Mutational analysis of a minibinder against a bacterial response regulator

The target is a bacterial two-component system response regulator.

Target sequence: MDRERGSVLLVEDDPNDVALTQRAFERAGLANPLQIVNDGEQAIAYLAGEGPYTDRRRHPLPILVLLDLKLPRRSGFDVLGWVRGVPEVRRLPVVVLTSSAQSPDINRAYDAGANSYLVKPVAFEHLLALVRTLGLYWITTNEGPTLSVRA

Starting binder sequence: SAIVRELAAQIRGLAREILKLILRLSRRPSEPTERAFRRIADVMEESIDAIRAAGPEEMEATLRRVRGRLEELIREMEEVLS

Computed backbone of the complex, before any changes:
């Protein structure tokens, strides 16, 4: 089924960064659908399968979360803590992709269970390098470009 | 197979190192840094394409080649940062 090809959940409130990330995925040739939510409450609802996200055919569980720390309503730290505290999703790979380069934010993200912490690139070539490197990581996790992930 | 899984894990480890190098490069804007991002993006694309194209009989050899490419890429990027 199409939902078994996997998805990436992008948690990002800045529409310019969403658009850049979408373009990078398209240019990288990644077939997996990019799911986008714009705040921490939406991210938790998506991952919990609640509210508008109850239909897992439309909103499949992701195999990778790209998470900005600076989000309205609930912070990216709150999202990360929630993910690691919920058995059904606690093993999801989470890559923090955020504008903060502050050491306390970096340390806190790793302590909360982030798999990587990356400071947002401002150039498209930088973002493309990032997305393709994530793509290589992703394709070797499940042995193919059309991935399905279950813990 | 066990060897394919081990090689894949090694490649994931190298990809994590390259993600860290991307972070360091982004803090030092320059023409060498811009070339480095293009180089990384190209190597990653070639590596993904090779893995996608490999059949089961070719997969071990393909992953060994990709691992070697990534190890060389890391050395190249460390020279850019030095």
């Amino acid at each position: 089924m199409d939902r078994e090809r996997g998805s990436v959940l992008l948690v990002e409130d800045d529409p310019n960064d969403v658009a850049l990330t979408q373009r990078a995925f398209e240019r990288a040739g990644l077939a997996n659908p990019l799911q986008i939510v714009n705040d921490g409450e939406q991210a938790i609802a998506y991952l919990a399968g609640e509210g508008p996200y109850t239909d897992r055919r439309r909103h499949p569980l992701p195999i990778l979360v790209l998470l900005d720390l600076k989000l309205p309503r609930r912070s990216g730290f709150d999202v990360l803590g929630w993910v690691r505290g919920v058995p059904e999703v606690r093993r999801l790979p989470v890559v923090v992709l955020t504008s903060s380069a502050q050491s306390p934010d970096i340390n806190r993200a790793y302590d909360a269970g982030a798999n990587s912490y990356l400071v947002k690139p401002v150039a498209f070539e930088h973002l493309l390098a990032l997305v393709r490197t994530l793509g290589l990581y992703w394709i070797t996790t499940n042995e193919g470009p059309t991935l399905s992930v279950r813990a | 197979s066990a060897i394919v899984r081990e090689l894949a894990a090694q490649i994931r480890g190298l990809a994590r190192e390259i993600l860290k190098l991307i972070l360091r490069l982004s803090r030092r804007p320059s023409e060498p840094t811009e070339r480095a991002f293009r180089r990384i993006a190209d190597v990653m694309e070639e590596s993904i394409d090779a893995i996608r194209a490999a059949g089961p009989e070719e997969m071990e050899a393909t992953l060994r080649r990709v691992r070697g490419r990534l190890e060389e890429l890391i050395r190249e990027m460390e020279e850019v940062l030095s």

All structures here are computed rather than measured, and every effect on binding is a prediction drawn from them.

Trial 1. The starting binder, the first incumbent, receives R38→K and A41→E in helix 2. R38 grazes target E125, while A41 rests against L128 and A129 and hydrogen-bonds through its backbone to R132. As modeled, the variant may well bind as tightly as the incumbent, which stays. K38 has no stable partner, and E41 keeps the packing without the hydrogen bond. New contacts from binder I22 and E34 to target L130 and H126 may compensate.

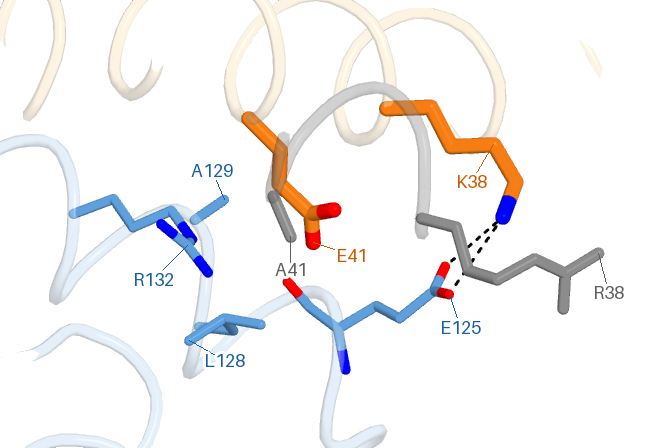
A41→E and R38→K near target E125, L128, A129 and R132, with old side chains gray, new ones orange and target residues blue. Dashes in these pictures mark polar contacts in a single prediction; some don't hold up in repeat predictions, and the text doesn't count them.

Trial 2. R12→Q in helix 1 accompanies E45→S in helix 2. R12 contacts target Y137, T140 and T141, and E45 forms a salt bridge with target R132. The pair appears inconsequential for predicted binding and is not kept. Q12 hydrogen-bonds to T141 and the T140 backbone, while S45 still touches R132, suggesting that the salt bridge is dispensable in this setting.

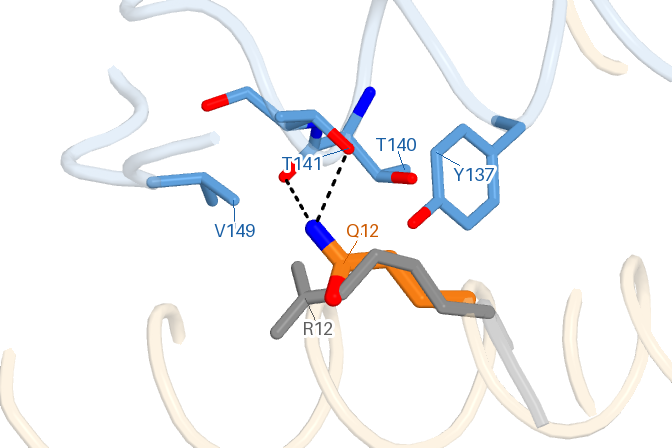
R12→Q near target Y137, T140 and T141.

Trial 3. E34→L and A41→G alter helix 2, where E34 brushes target A123 and A41 meets target L128, A129 and R132. According to the model, binding is unaffected, and the incumbent stands. Both new residues make only marginal contact, so the alanine's packing probably contributes little.

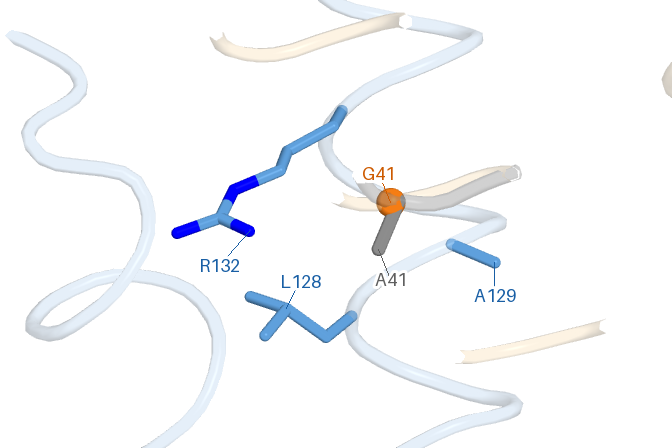
A41→G near target L128, A129 and R132.

Trial 4. I22→N replaces a helix 1 contact with target A129, and R52→L replaces a helix 2 residue hydrogen-bonded to the target G29 backbone. The variant is predicted to bind about as tightly as the incumbent and is set aside. Neither new residue engages firmly, but the binder shifts. Its L23 reaches target V95 and S116, and its S26 reaches H126, perhaps offsetting the losses.

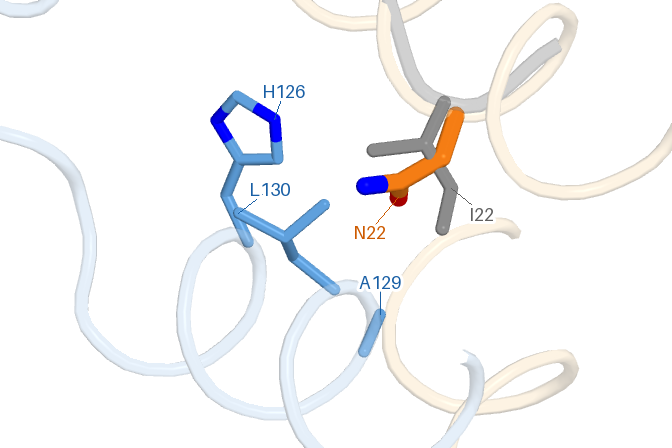
I22→N near target H126, A129 and L130, with the old binder superimposed on the new pose.

Trial 5. The mutations are R5→N in helix 1 and F37→N in helix 2. R5 skims target E143, and F37 lies against target H126 and A129. They appear neutral for modeled binding and are not retained. N5 has no steady contact, but N37 keeps both partners, adds target E125 and hydrogen-bonds to H126. Polar contacts may thus substitute for the aromatic ring.

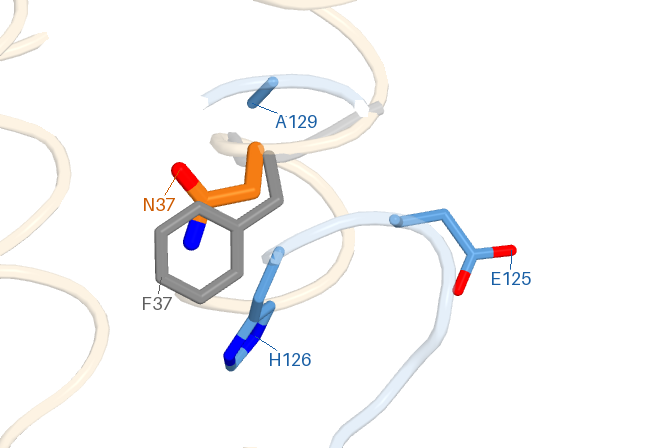
F37→N near target E125, H126 and A129, with the old binder superimposed on the new pose.

Trial 6. I40→V and R52→K change helix 2 residues that contact target A129 and G29, respectively. The model leaves binding unaffected, so the incumbent remains. V40 still reaches A129, and K52 trades the G29 hydrogen bond for packing against target I139, plausibly an even exchange.

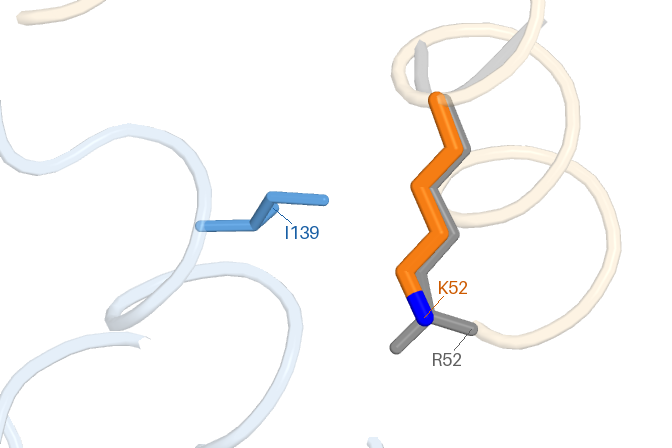
R52→K near target I139, with the old binder superimposed on the new pose.

Trial 7. L19→I in helix 1 joins R52→L. L19 nestles against target L118, T133 and L134, while R52 bonds to target G29. In the prediction, this variant may well match the incumbent, which stays. I19 exchanges L118 for target L130, probably preserving hydrophobic burial. L52 again lacks a stable contact, suggesting that the G29 bond matters little.

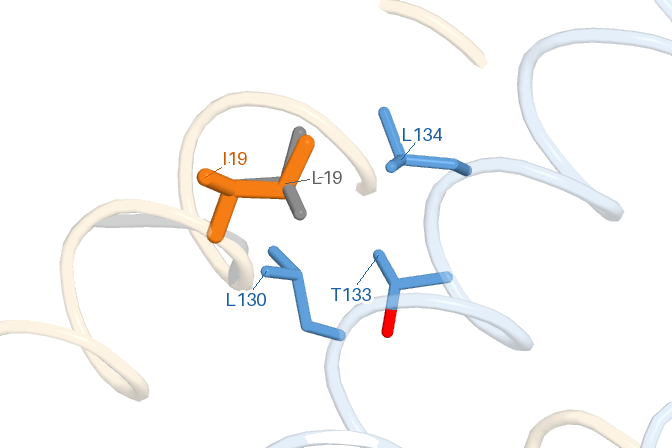
L19→I near target L130, T133 and L134, with the old binder superimposed on the new pose.

Trial 8. Helix 1 receives A8→R and I18→F. A8 scarcely reaches target T140, and I18 rests on target T133. The pair appears strongly beneficial to predicted binding and gives the new incumbent. R8 hydrogen-bonds to the T140 backbone, whereas F18 only grazes T133. The binder shifts, and its R12 moves its hydrogen bond from the backbone of target T140 to that of T141. Two arginines gripping this helix end may explain the gain, although neither mutation is tested separately.

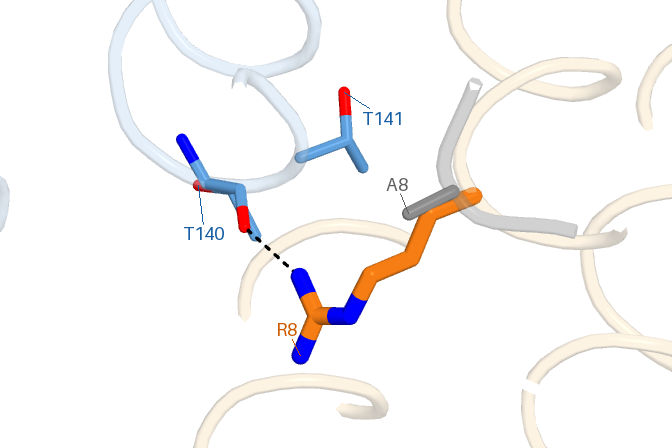
A8→R near target T140 and T141.

Trial 9. A41→V and E45→D alter two binder residues bonded to target R132, with A41 also touching target A129. According to the model, binding decreases greatly, and the pair is discarded. V41 adds target L128 but loses its backbone bond, while D45 keeps the salt bridge. Binder R8 and R12 lose their respective bonds to target T140 and T141. Branched valine or shorter aspartate, both less suited to helices, may disturb the binder's seating.

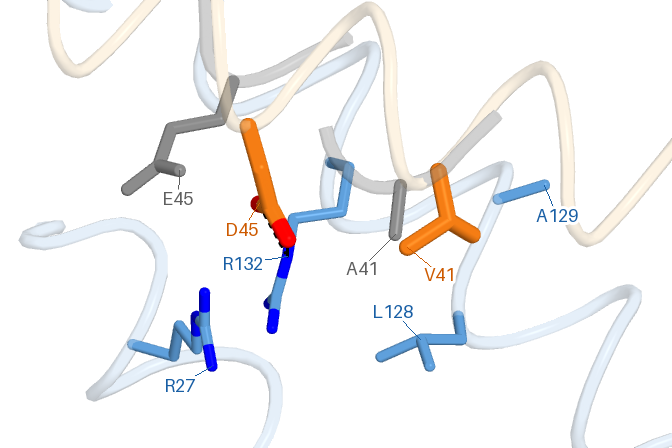
A41→V and E45→D near target R27, L128, A129 and R132.

Trial 10. L19→A is combined with A41→L. L19 contacts target L118, T133 and L134, and A41 contacts target A129 and R132. The variant is expected to bind far less tightly than the incumbent and is dropped. L41 adds target E125 and L128, but A19 hardly reaches the surface, and the arginine bonds gained in trial 8 disappear. Lost hydrophobic burial at position 19 is a plausible cause, though bulk at 41 may contribute.

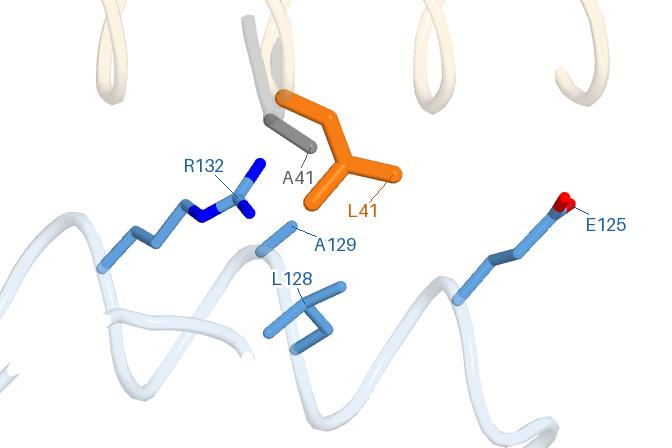
A41→L near target E125, L128, A129 and R132.

Trial 11. R8→S and L23→G change helix 1, where R8 bonds to the target T140 backbone and L23 leans on target V119. They appear detrimental to computed binding and are not kept. Both new residues make only glancing contacts, and the hydrogen bond from binder R12 returns to T140. Loss of reach at either position could be responsible.

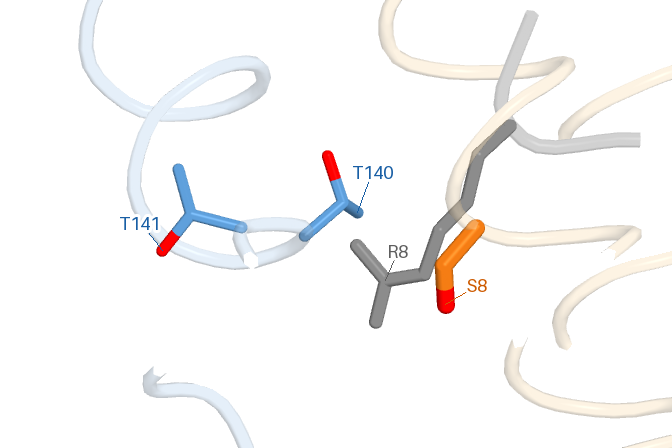
R8→S near target T140 and T141.

Trial 12. F18→I restores the starting residue, alongside L23→M. F18 brushes target T133, and L23 contacts target V119. The model indicates increased binding, and this variant becomes the incumbent. I18 settles against T133, M23 spans target strand residues L118 and V119, and binder L70 in helix 3 regains target L136. Flexible methionine and compact isoleucine may both fit better, but their contributions are not separated.

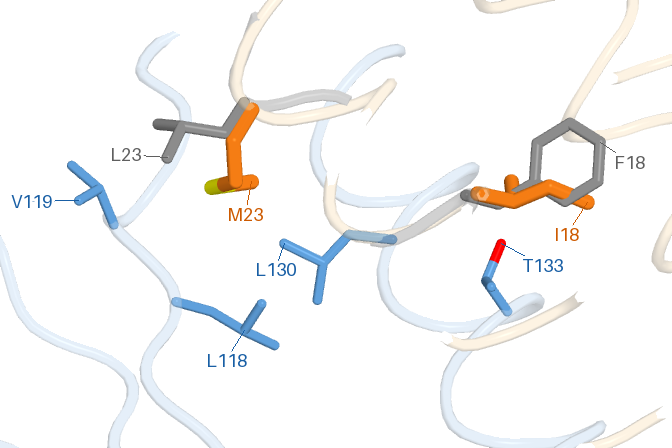
L23→M and F18→I near target L118, V119, L130 and T133.

Trial 13. The mutations are I22→F and E34→S. In the incumbent, I22 covers target A129 and L130, and E34 hydrogen-bonds to target H126. As modeled, the variant may well bind less tightly, and it is set aside. F22 adds H126, which S34 only skims. Binder R38 gains a salt bridge to target E125, but binder I18 and L19 lose target T133 and L134, respectively. The ring may displace neighboring packing, or the lost hydrogen bond may matter.

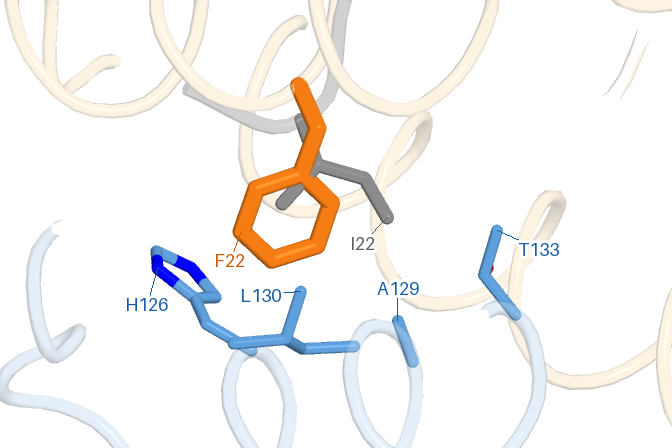
I22→F near target H126, A129, L130 and T133.

Trial 14. I22→V and A41→M alter two residues that share target A129, with I22 also touching L130 and A41 bonding to R132. The pair appears detrimental to predicted binding, and the incumbent stands. V22 retains only faint contacts, while M41 adds target E125 and L128. Extra contact at 41 apparently fails to replace packing at 22, or is itself unfavorable.

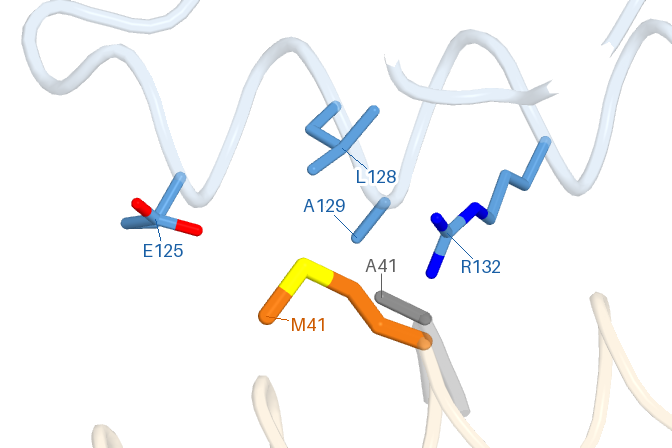
A41→M near target E125, L128, A129 and R132.

Trial 15. A15→G in helix 1 accompanies E45→D. A15 sits against target Y137, and E45 pairs with target R132. According to the model, binding falls sharply, and neither mutation is kept. G15 loses Y137, D45 loses the salt bridge, and binder R8 and R12 release their bonds to target T140 and T141. Glycine may loosen the helix as well as remove packing, while aspartate may be too short for this geometry.

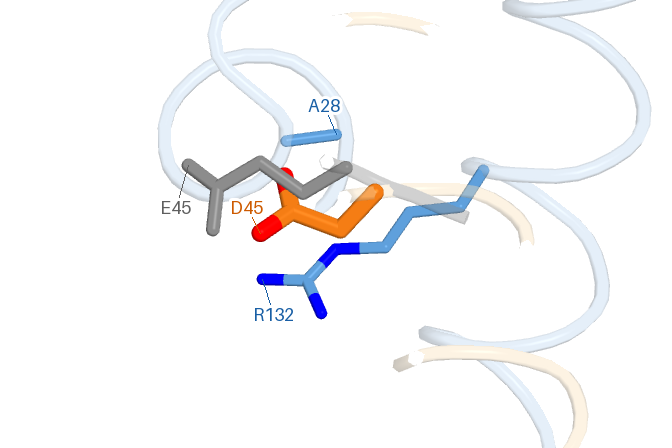
E45→D near target A28 and R132.

Trial 16. Helix 1 receives R16→W and I22→Y. R16 lies along target Y137 and hydrogen-bonds to it, while I22 contacts target A129 and L130. The variant is predicted to bind far less tightly and is discarded. W16 touches Y137 without the hydrogen bond, and Y22 keeps its packing while bonding to the target H126 backbone. The binder shifts, moving its R8 and R12 bonds back to target I139 and T140. Either large ring could force this displacement.

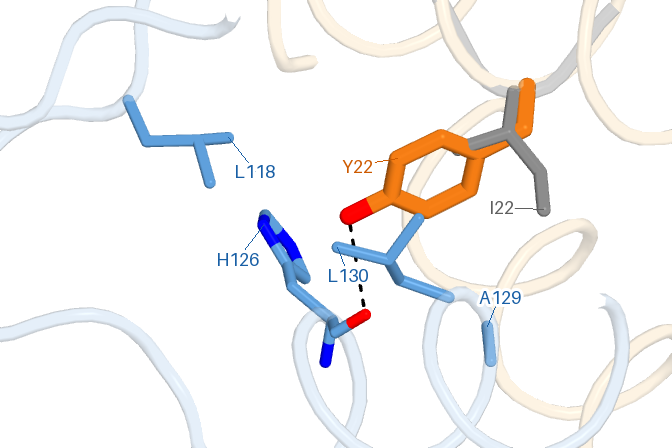
I22→Y near target L118, H126, A129 and L130, with the old binder superimposed on the new pose.

The best design comes from trial 12. It differs from the start only by A8→R and L23→M and is predicted to bind far better, with a confidently modeled interface.

Final binder sequence: SAIVRELRAQIRGLAREILKLIMRLSRRPSEPTERAFRRIADVMEESIDAIRAAGPEEMEATLRRVRGRLEELIREMEEVLS

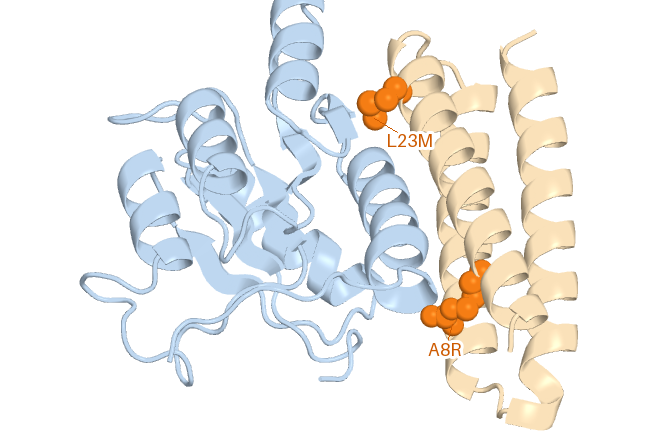
The final complex, with the target pale blue, the binder pale orange and side chains that differ from the start as orange spheres.

The predictions favor arginines at binder positions 8 and 12, hydrogen-bonded to the backbone of target T140 and T141. Every large predicted loss disrupts this arrangement. Further along helix 1, they favor small A15 and hydrogen-bonding R16 against target Y137. Medium-sized hydrophobic residues follow, with binder I18, L19, I22 and M23 covering target L118, V119, A129, L130, T133 and L134.

On helix 2, the favored design keeps a small residue at 41 and glutamates at 34 and 45, facing target H126 and R132. Binder I11, M44, I48 and L70 surround target L136, although none is varied. Positions 37, 40 and 52 tolerate the substitutions tried in the starting design.

Because mutations come in pairs, individual liabilities remain inferences. With R8 in place, the predictions disfavor variants with glycine at 15, tryptophan at 16, alanine at 19, valine or aromatic rings at 22, larger hydrophobic residues at 41, or aspartate at 45. They also disfavor shortening positions 8 and 23 together.